User: The target is a eukaryotic ribosomal protein L11 C-terminal domain-containing protein: MPPKFDPNEVKVIHLRATGGEVGAQSALAPKVGPLGLSPKKIGEDIAKATGDWKGLRVTVKLTIQNRQAAVSVVPSASSLVIKALKEPPRDRKKEKNIKHSKSVPLEEIIDIARIMRNRSLAKELRGTVLEILGTAFSVGCQVDGRSPKDVSDDVKAGEIDIPEE

The starting minibinder is: GLEEEFERLVREFEEIVREVRRKGVERRDLVYLRQEFEYIALLAQQLPPEYREAVRELLELLEEVDRERERIEREERRRRRQ

A model of the two together, with the target as the first chain:
């Protein structure tokens, strides 16, 4: 009698959400209903888990086992860059905050690249940094007060060294 | 399935690109397209490696749209200085 159900089976699905918002149950039901999950409860859990991302499109991961789901936010390069623009610099020594809204320090770009390393198309951190600089351009932020394109050119030319780690 | 969702998102991405290029590329279009690209790329990691070529092609397209926005911004800055 082969079991139809494996209580240890873990299923992972990805969903798009707007942070802090309860999505339509009609969009959730086809994805979570067959897995034994309540679309209403999952929608509420997603809104709660994404509260720090209010108003931003984010990806959530549902890790499903035994008809229960854990909700987590899957960070993206764009959301990390946007979030960095809205927070004070960690290492800027309580100076003037005049550049916060429009520029990210290169060190933070490298930190974001480390976070995104396992989802990068690149084989090494330097290439991942170039990917994050491309994202910064799309978002419209500066890096160290310069265009991300100019910073990227310096990285490619070897004028800026990127750590291997 | 996942392959069908990936292929639909790629087609929708390309359609949106054509629309925004026709209207004139705005900054919010770049943010939206980047976020769509990131989701498509995430799905591709769960698919056979040949799907990564489609992701690279979308990235090239996104970079074309980025360059169009850069040209528009240069014009806007020049007009502001004048």
């Amino acid at each position: 009698m082969p079991p139809k159900f494996d209580p240890n089976e873990v299923k992972v699905i990805h969903l798009r959400a707007t942070g802090g918002e309860v999505g339509a149950q009609s969009a959730l039901a086809p994805k979570v209903g067959p897995l034994g999950l309540s679309p209403k409860k999952i929608g509420e859990d997603i809104a709660k888990a994404t509260g720090d991302w209010k108003g931003l499109r984010v990806t959530v991961k549902l890790t499903i086992q035994n008809r229960q789901a854990a909700v987590s936010v899957v960070p993206s390069a764009s959301s990390l860059v946007i979030k960095a623009l809205k927070e004070p610099p960690r290492d800027r020594k309580k100076e003037k905050n005049i550049k916060h809204s429009k520029s990210v320090p290169l060190e933070e770009i490298i930190d974001i690249a480390r976070i995104m390393r396992n989802r990068s198309l690149a084989k090494e951190l330097r290439g991942t940094v170039l990917e994050i600089l491309g994202t910064a351009f799309s978002v419209g932020c500066q890096v160290d007060g310069r265009s991300p394109k100019d910073v990227s050119d310096d990285v490619k030319a070897g004028e800026i060294d990127i750590p291997e780690e | 399935g996942l392959e069908e969702e990936f292929e639909r998102l790629v087609r929708e991405f390309e359609e949106i690109v054509r629309e925004v290029r026709r209207k004139g590329v705005e900054r919010r279009d770049l943010v939206y397209l980047r976020q769509e690209f990131e989701y498509i790329a995430l799905l591709a990691q769960q698919l056979p490696p040949e799907y990564r070529e489609a992701v690279r092609e979308l990235l090239e397209l996104l970079e074309e749209v980025d360059r169009e926005r850069e040209r528009i911004e240069r014009e806007e800055r020049r007009r502001r200085r004048q």

Where do they meet?

Model: The binder's second and third helices cover the target's strand residues His14 and Arg16, its Ser76 to Ser78 segment, its Asn118 to Leu121 loop and its helix bearing Phe137 and Ser138. All structures and outcomes here are computed, not measured in the lab.

User: What happens if the binder takes Arg27 to Thr, Arg34 to Asn and Gln46 to Thr?

Model: It ranks far worse than the start, which remains the parent sequence. The shorter side chains lose hydrogen bonds to the target's Phe137 backbone, Gly134 backbone and His14, respectively, although Asn34 still bonds to target Ser138. Reach may matter here.

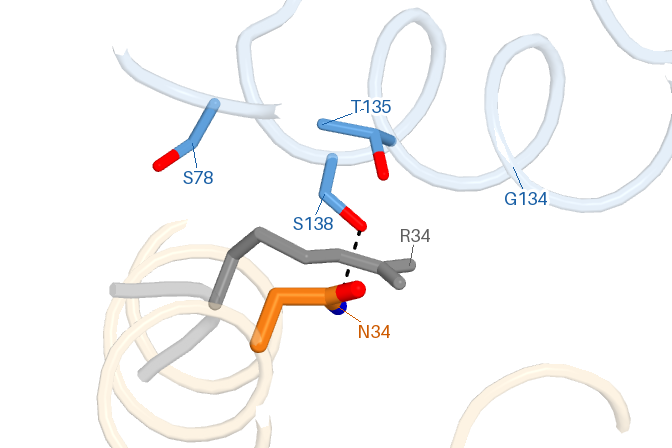
Arg34 to Asn near target Gly134, Thr135 and Ser138, with the old side chain gray, the new one orange and target residues blue. Only one of the repeated predictions is pictured each time, with dashes for its possible hydrogen bonds; the text follows the consensus of the predictions, so the two can differ.

User: And Arg34 to Trp, Leu42 to Lys and Arg56 to Lys?

Model: The calculation strongly disfavors them. In the parent sequence, Arg34 hydrogen-bonds to the target helix and Leu42 rests against target His14. The variant cannot be placed reliably, so its contacts are unknown.

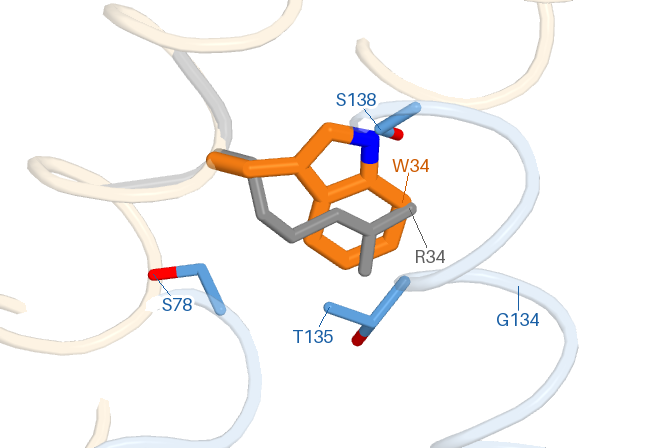
Arg34 to Trp, overlaid on the earlier pose, beside target Gly134, Thr135 and Ser138.

User: What about Arg27 to Tyr, Arg34 to Lys and Tyr39 to Gln?

Model: This scores far below the parent sequence, with no dependable pose. It removes two hydrogen-bonding arginines and a ring lying across target His14, Arg16 and Thr59; any of these losses could matter.

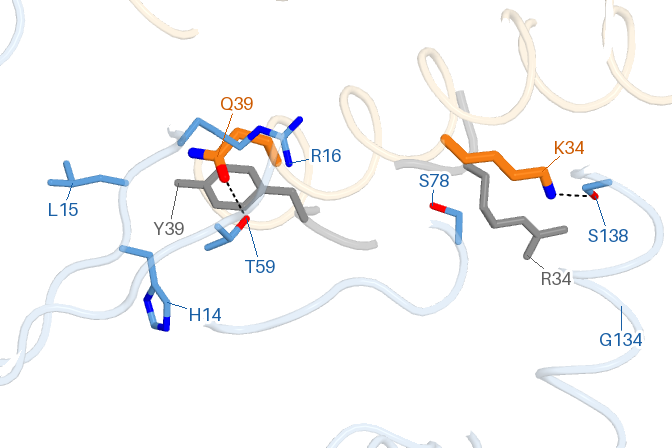
Tyr39 to Gln and Arg34 to Lys, with target His14, Arg16, Thr59 and Ser138.

User: Gln45 to Phe with Arg56 to Val?

Model: The pair ranks about the same and is not kept. Position 45 trades a hydrogen bond to the target's Asn118 backbone for packing against its Leu121, perhaps an even exchange. Position 56 only grazes that leucine either way.

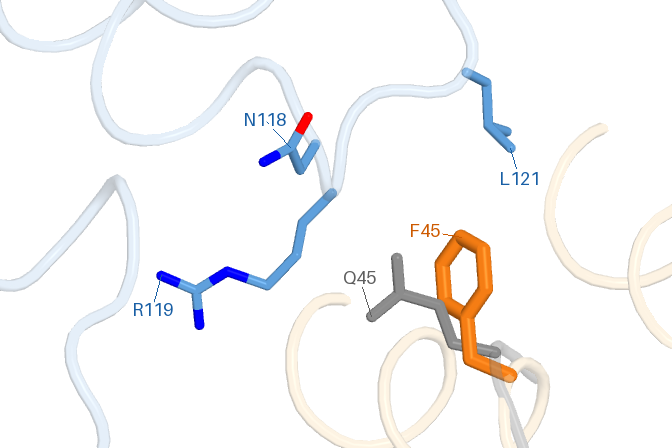
Gln45 to Phe beside target Asn118, Arg119 and Leu121.

User: What does Glu38 to Val do alone?

Model: The variant is predicted to bind far more weakly, and its placement is uncertain. Glu38 hydrogen-bonds to target Ser76 and Ser78, a polar spot that probably suits a short, branched hydrocarbon poorly.

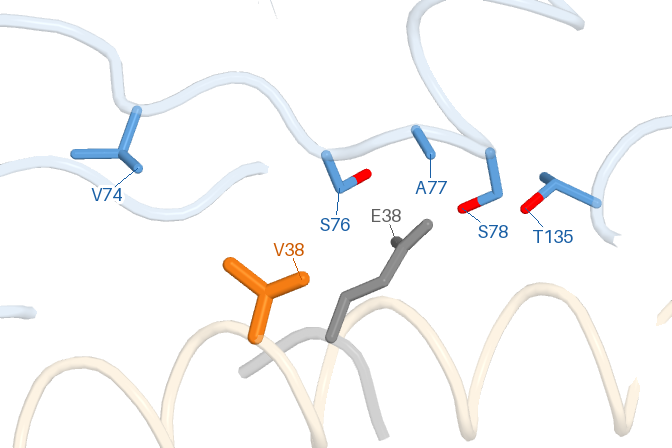
Glu38 to Val near target Ser76, Ala77 and Ser78.

User: And Ala41 to Phe?

Model: It ranks better and becomes the parent sequence. Alanine makes no lasting contact, whereas the ring reaches target Arg119, Ser120 and Leu121, plausibly covering unused loop surface. Elsewhere, binder Glu26 gains a salt bridge to target Lys96, while binder Glu38 loses its serine hydrogen bonds, so those particular bonds seem dispensable.

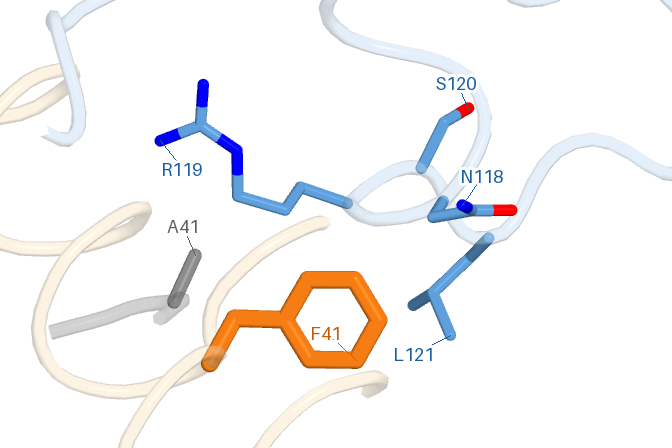
Ala41 to Phe beside target Arg119, Ser120 and Leu121.

User: How about Arg28 to Asp and Glu38 to Asp?

Model: This scores below the new parent sequence. Position 28 loses its contacts with target Lys93 and Lys96, and binder Glu26 loses its salt bridge. Asp38 keeps a hydrogen bond to the target's Ala77 backbone but, one carbon shorter, no longer touches target Met116.

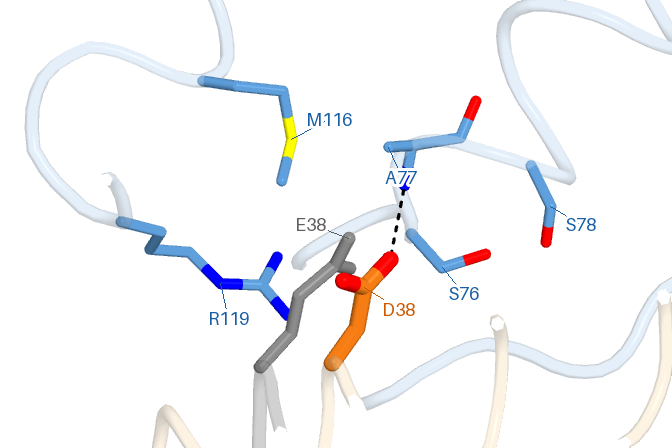
Glu38 to Asp with target Ser76, Ala77 and Met116.

User: Glu26 to Gln, Phe41 to Glu and Leu59 to Ile?

Model: The result is expected to be a weaker binder. All three positions disengage: 26 from target Lys96, 41 from the target loop and 59 from target Leu121. A carboxylate is probably a poor substitute for the ring's broad nonpolar face.

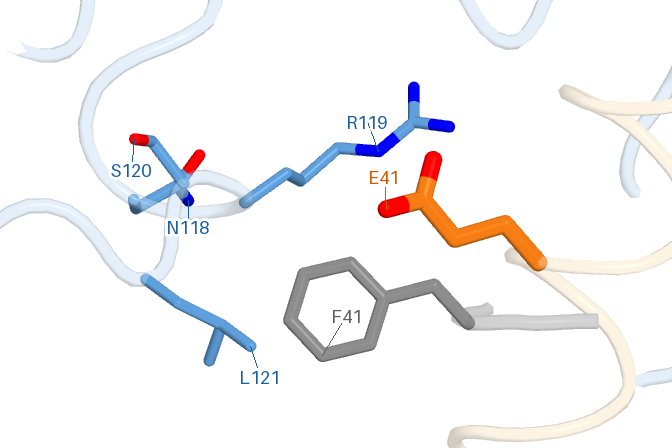
Phe41 to Glu near target Arg119, Ser120 and Leu121.

User: What of Tyr39 to Trp, Gln45 to Arg and Arg56 to Lys?

Model: They rank worse. Trp39 exchanges target Thr59 for Leu15 and loses the bond to the target's His14 backbone. Arg45 preserves the bond to target Asn118, while binder Glu38 slips off target Met116. No single cause stands out.

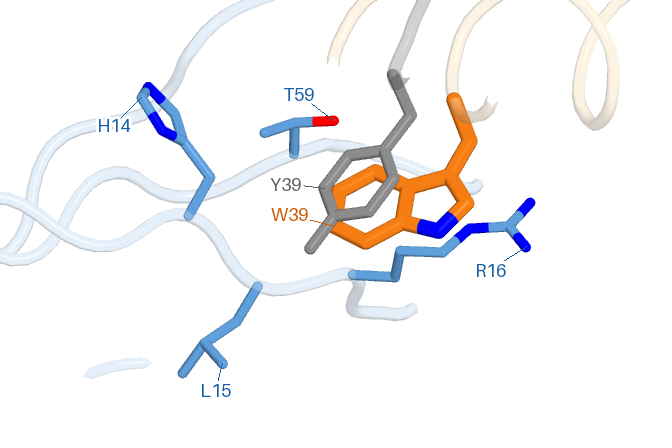
Tyr39 to Trp with target His14, Leu15, Arg16 and Thr59.

User: Arg28 to Asp together with Arg34 to His?

Model: This round scores far below the parent sequence. Asp28 again lets go of target Lys93 and Lys96. His34 merely brushes target Gly134, Thr135 and Ser138, where arginine packs and hydrogen-bonds, perhaps because histidine is shorter and mostly uncharged.

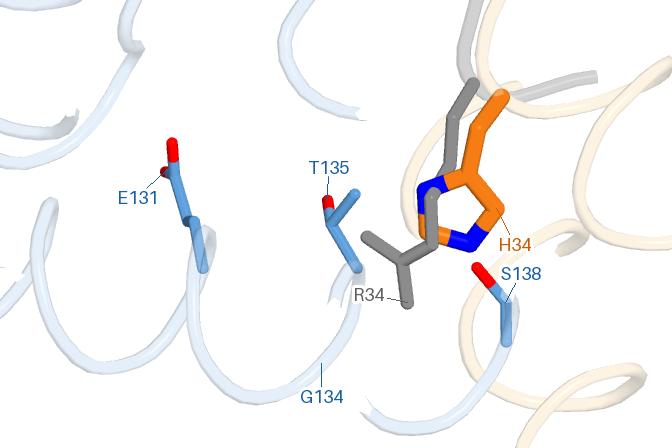
Arg34 to His near target Glu131, Gly134, Thr135 and Ser138.

User: And Tyr39 to Ser, Gln46 to Thr and Leu59 to Phe?

Model: The ranking is essentially unchanged, so the parent sequence stays. Positions 39 and 46 give up most of their contact around target His14, while Phe59 keeps target Leu121 and adds Glu131. Binder Gln35 also gains a bond to the target's Arg57 backbone, so gains may offset losses.

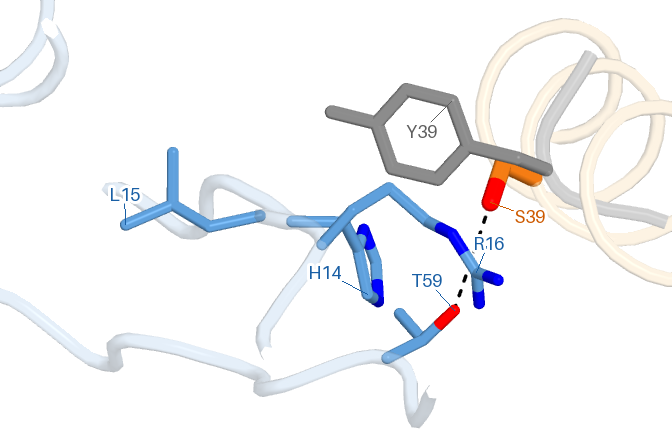
Tyr39 to Ser with target His14, Leu15, Arg16 and Thr59.

User: What about Asp66 to Tyr by itself?

Model: It scores about level and is not adopted. A salt bridge to target Lys149 gives way to packing against target Gly134 and Ser138, apparently of similar worth, though contacts also shift elsewhere.

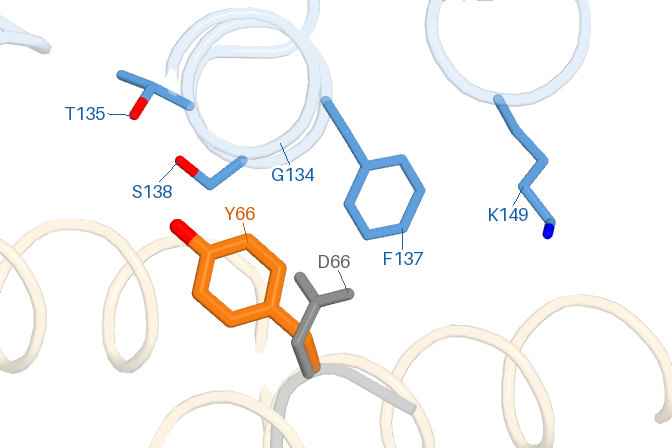
Asp66 to Tyr near target Gly134, Phe137, Ser138 and Lys149.

User: Tyr39 to Phe and Val55 to Leu?

Model: The calculation favors the pair, and both carry forward. Phe39 loses the hydrogen bond but still covers target His14, Arg16 and Thr59, and adds Leu15. Leu55, like valine, touches target Leu121. Snugger nonpolar packing is plausible, but neither mutation can be credited alone.

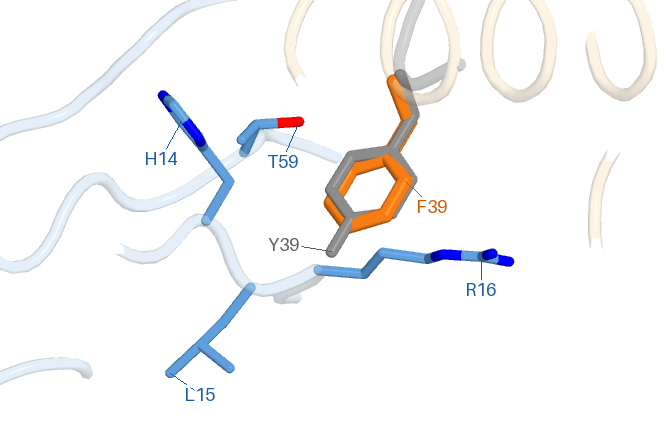
Tyr39 to Phe with target His14, Leu15, Arg16 and Thr59.

User: How do Glu38 to Gln, Glu70 to Asp and Glu73 to Tyr fare?

Model: They rank worse than the updated parent sequence. Gln38 loses its charge and its packing against target Ser76, Asp70 still touches target Lys149, and Tyr73 adds target Ser147 and Lys149. Binder Arg27 and Leu30 lose contacts with target Phe137, which may outweigh those additions.

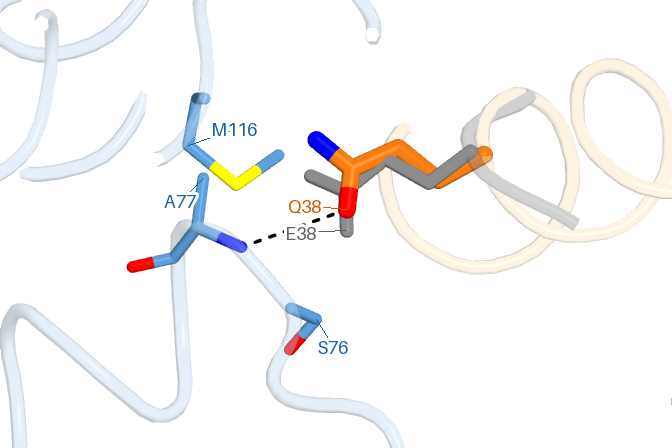
Glu38 to Gln beside target Ser76, Ala77 and Met116.

User: Leu30 to Asp, Tyr32 to Trp and Phe37 to Leu?

Model: This variant is predicted to bind much more weakly. Asp30 hydrogen-bonds to target Ser138 but abandons target Phe137, and a charge beside that ring may be costly. Position 32 stays against target Arg57, and 37 loses only a faint contact.

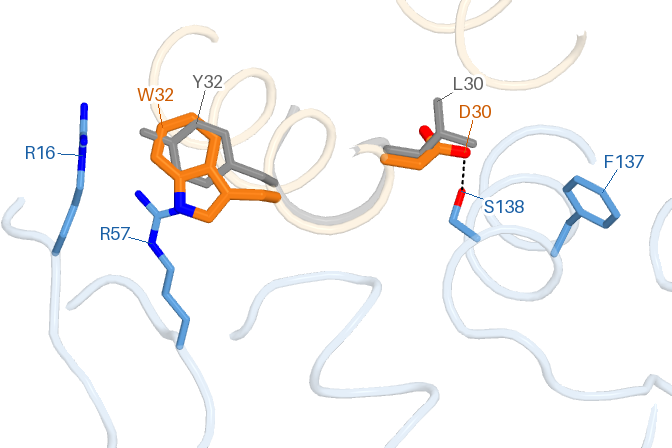
Leu30 to Asp and Tyr32 to Trp, with target Arg16, Arg57, Phe137 and Ser138.

User: And Phe37 to Tyr, Asp66 to Tyr and Glu70 to Val?

Model: These are predicted to tighten binding, and all three join the parent sequence. Two acids contacting target Lys149 become side chains that pack against both it and target Phe137, while position 37 stays marginal. Binder Arg34 shifts from target Gly134 and Thr135 into a salt bridge with target Glu131. Since Tyr66 alone is neutral in an earlier round, any benefit from it probably depends on the other mutations.

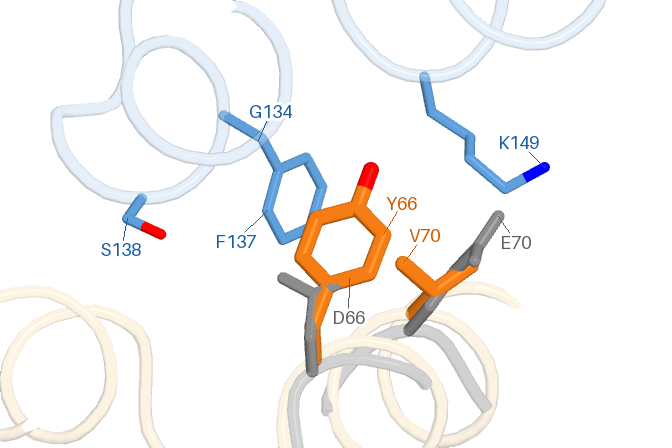
Asp66 to Tyr and Glu70 to Val near target Gly134, Phe137 and Lys149.

User: What about Arg27 to Ser with Tyr66 to Ala?

Model: The pair ranks far worse. Ser27 loses arginine's hydrogen bond and packing at target Phe137, and Ala66 hardly reaches that ring. Uncovering it at two positions likely explains the drop.

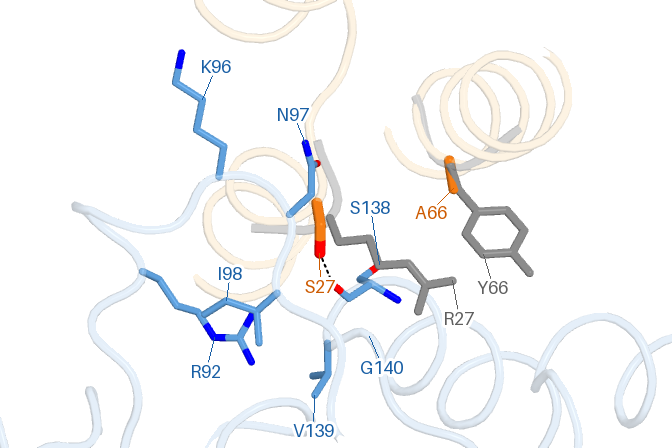
Arg27 to Ser and Tyr66 to Ala, with target Lys96, Asn97, Ser138 and Gly140.

User: Phe41 to Ile and Tyr66 to Ser?

Model: They score below the parent sequence. Ile41 retains target Arg119 but loses Ser120 and Leu121, and Ser66 replaces ring packing with a hydrogen bond to target Lys149. The smaller side chains appear to cover too little surface.

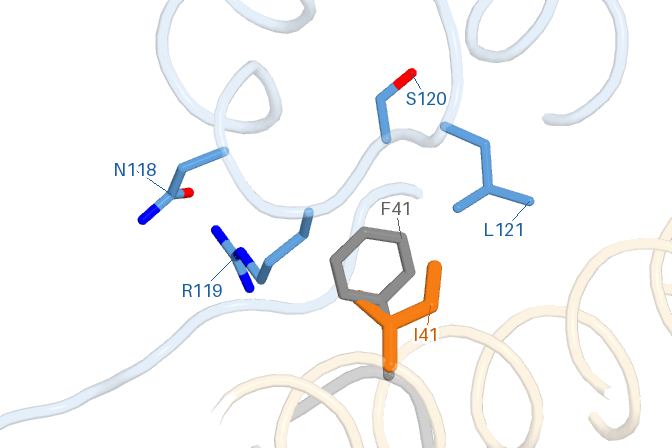
Phe41 to Ile beside target Arg119, Ser120 and Leu121.

User: Which design ranks best overall?

Model: The one combining Phe37 to Tyr, Tyr39 to Phe, Ala41 to Phe, Val55 to Leu, Asp66 to Tyr and Glu70 to Val. It ranks far better than the start, with a confidently predicted interface.

Its sequence is: GLEEEFERLVREFEEIVREVRRKGVERRDLVYLRQEYEFIFLLAQQLPPEYREALRELLELLEEVYRERVRIEREERRRRRQ

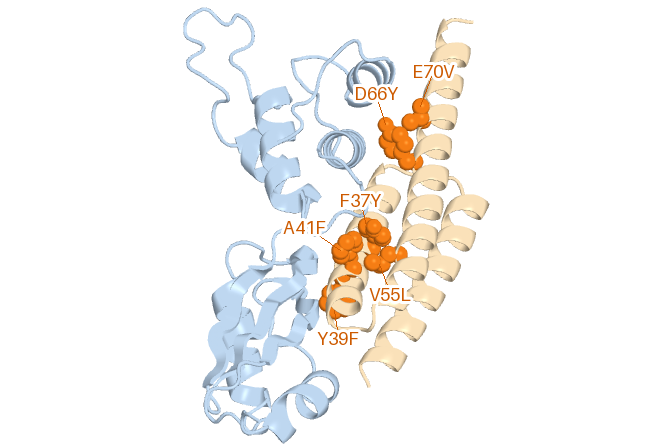
The whole final complex, with the target pale blue, the binder pale orange and side chains that differ from the start as orange spheres.

User: So what does this target want from a binder?

Model: The predictions favor nonpolar packing on three patches. Binder Phe41 covers the target loop around Leu121, the only gain traced to a single mutation, with binder Leu55 alongside. Binder Phe39 lies over target His14 and Arg16, although serine there is tolerated in one combination. Binder Leu30, Tyr66 and Val70 gather around target Phe137.

They also favor long polar side chains on the binder: Arg27 reaching the target's Phe137 backbone, Arg34 pairing with its Glu131, and Glu38 meeting its Ala77 backbone.

Valine at binder position 38 is strongly disfavored on its own. From combined mutations, and so less certainly, the predictions argue against replacing those arginines, placing acids at 28, 30 or 41, or shrinking the rings at 41 and 66.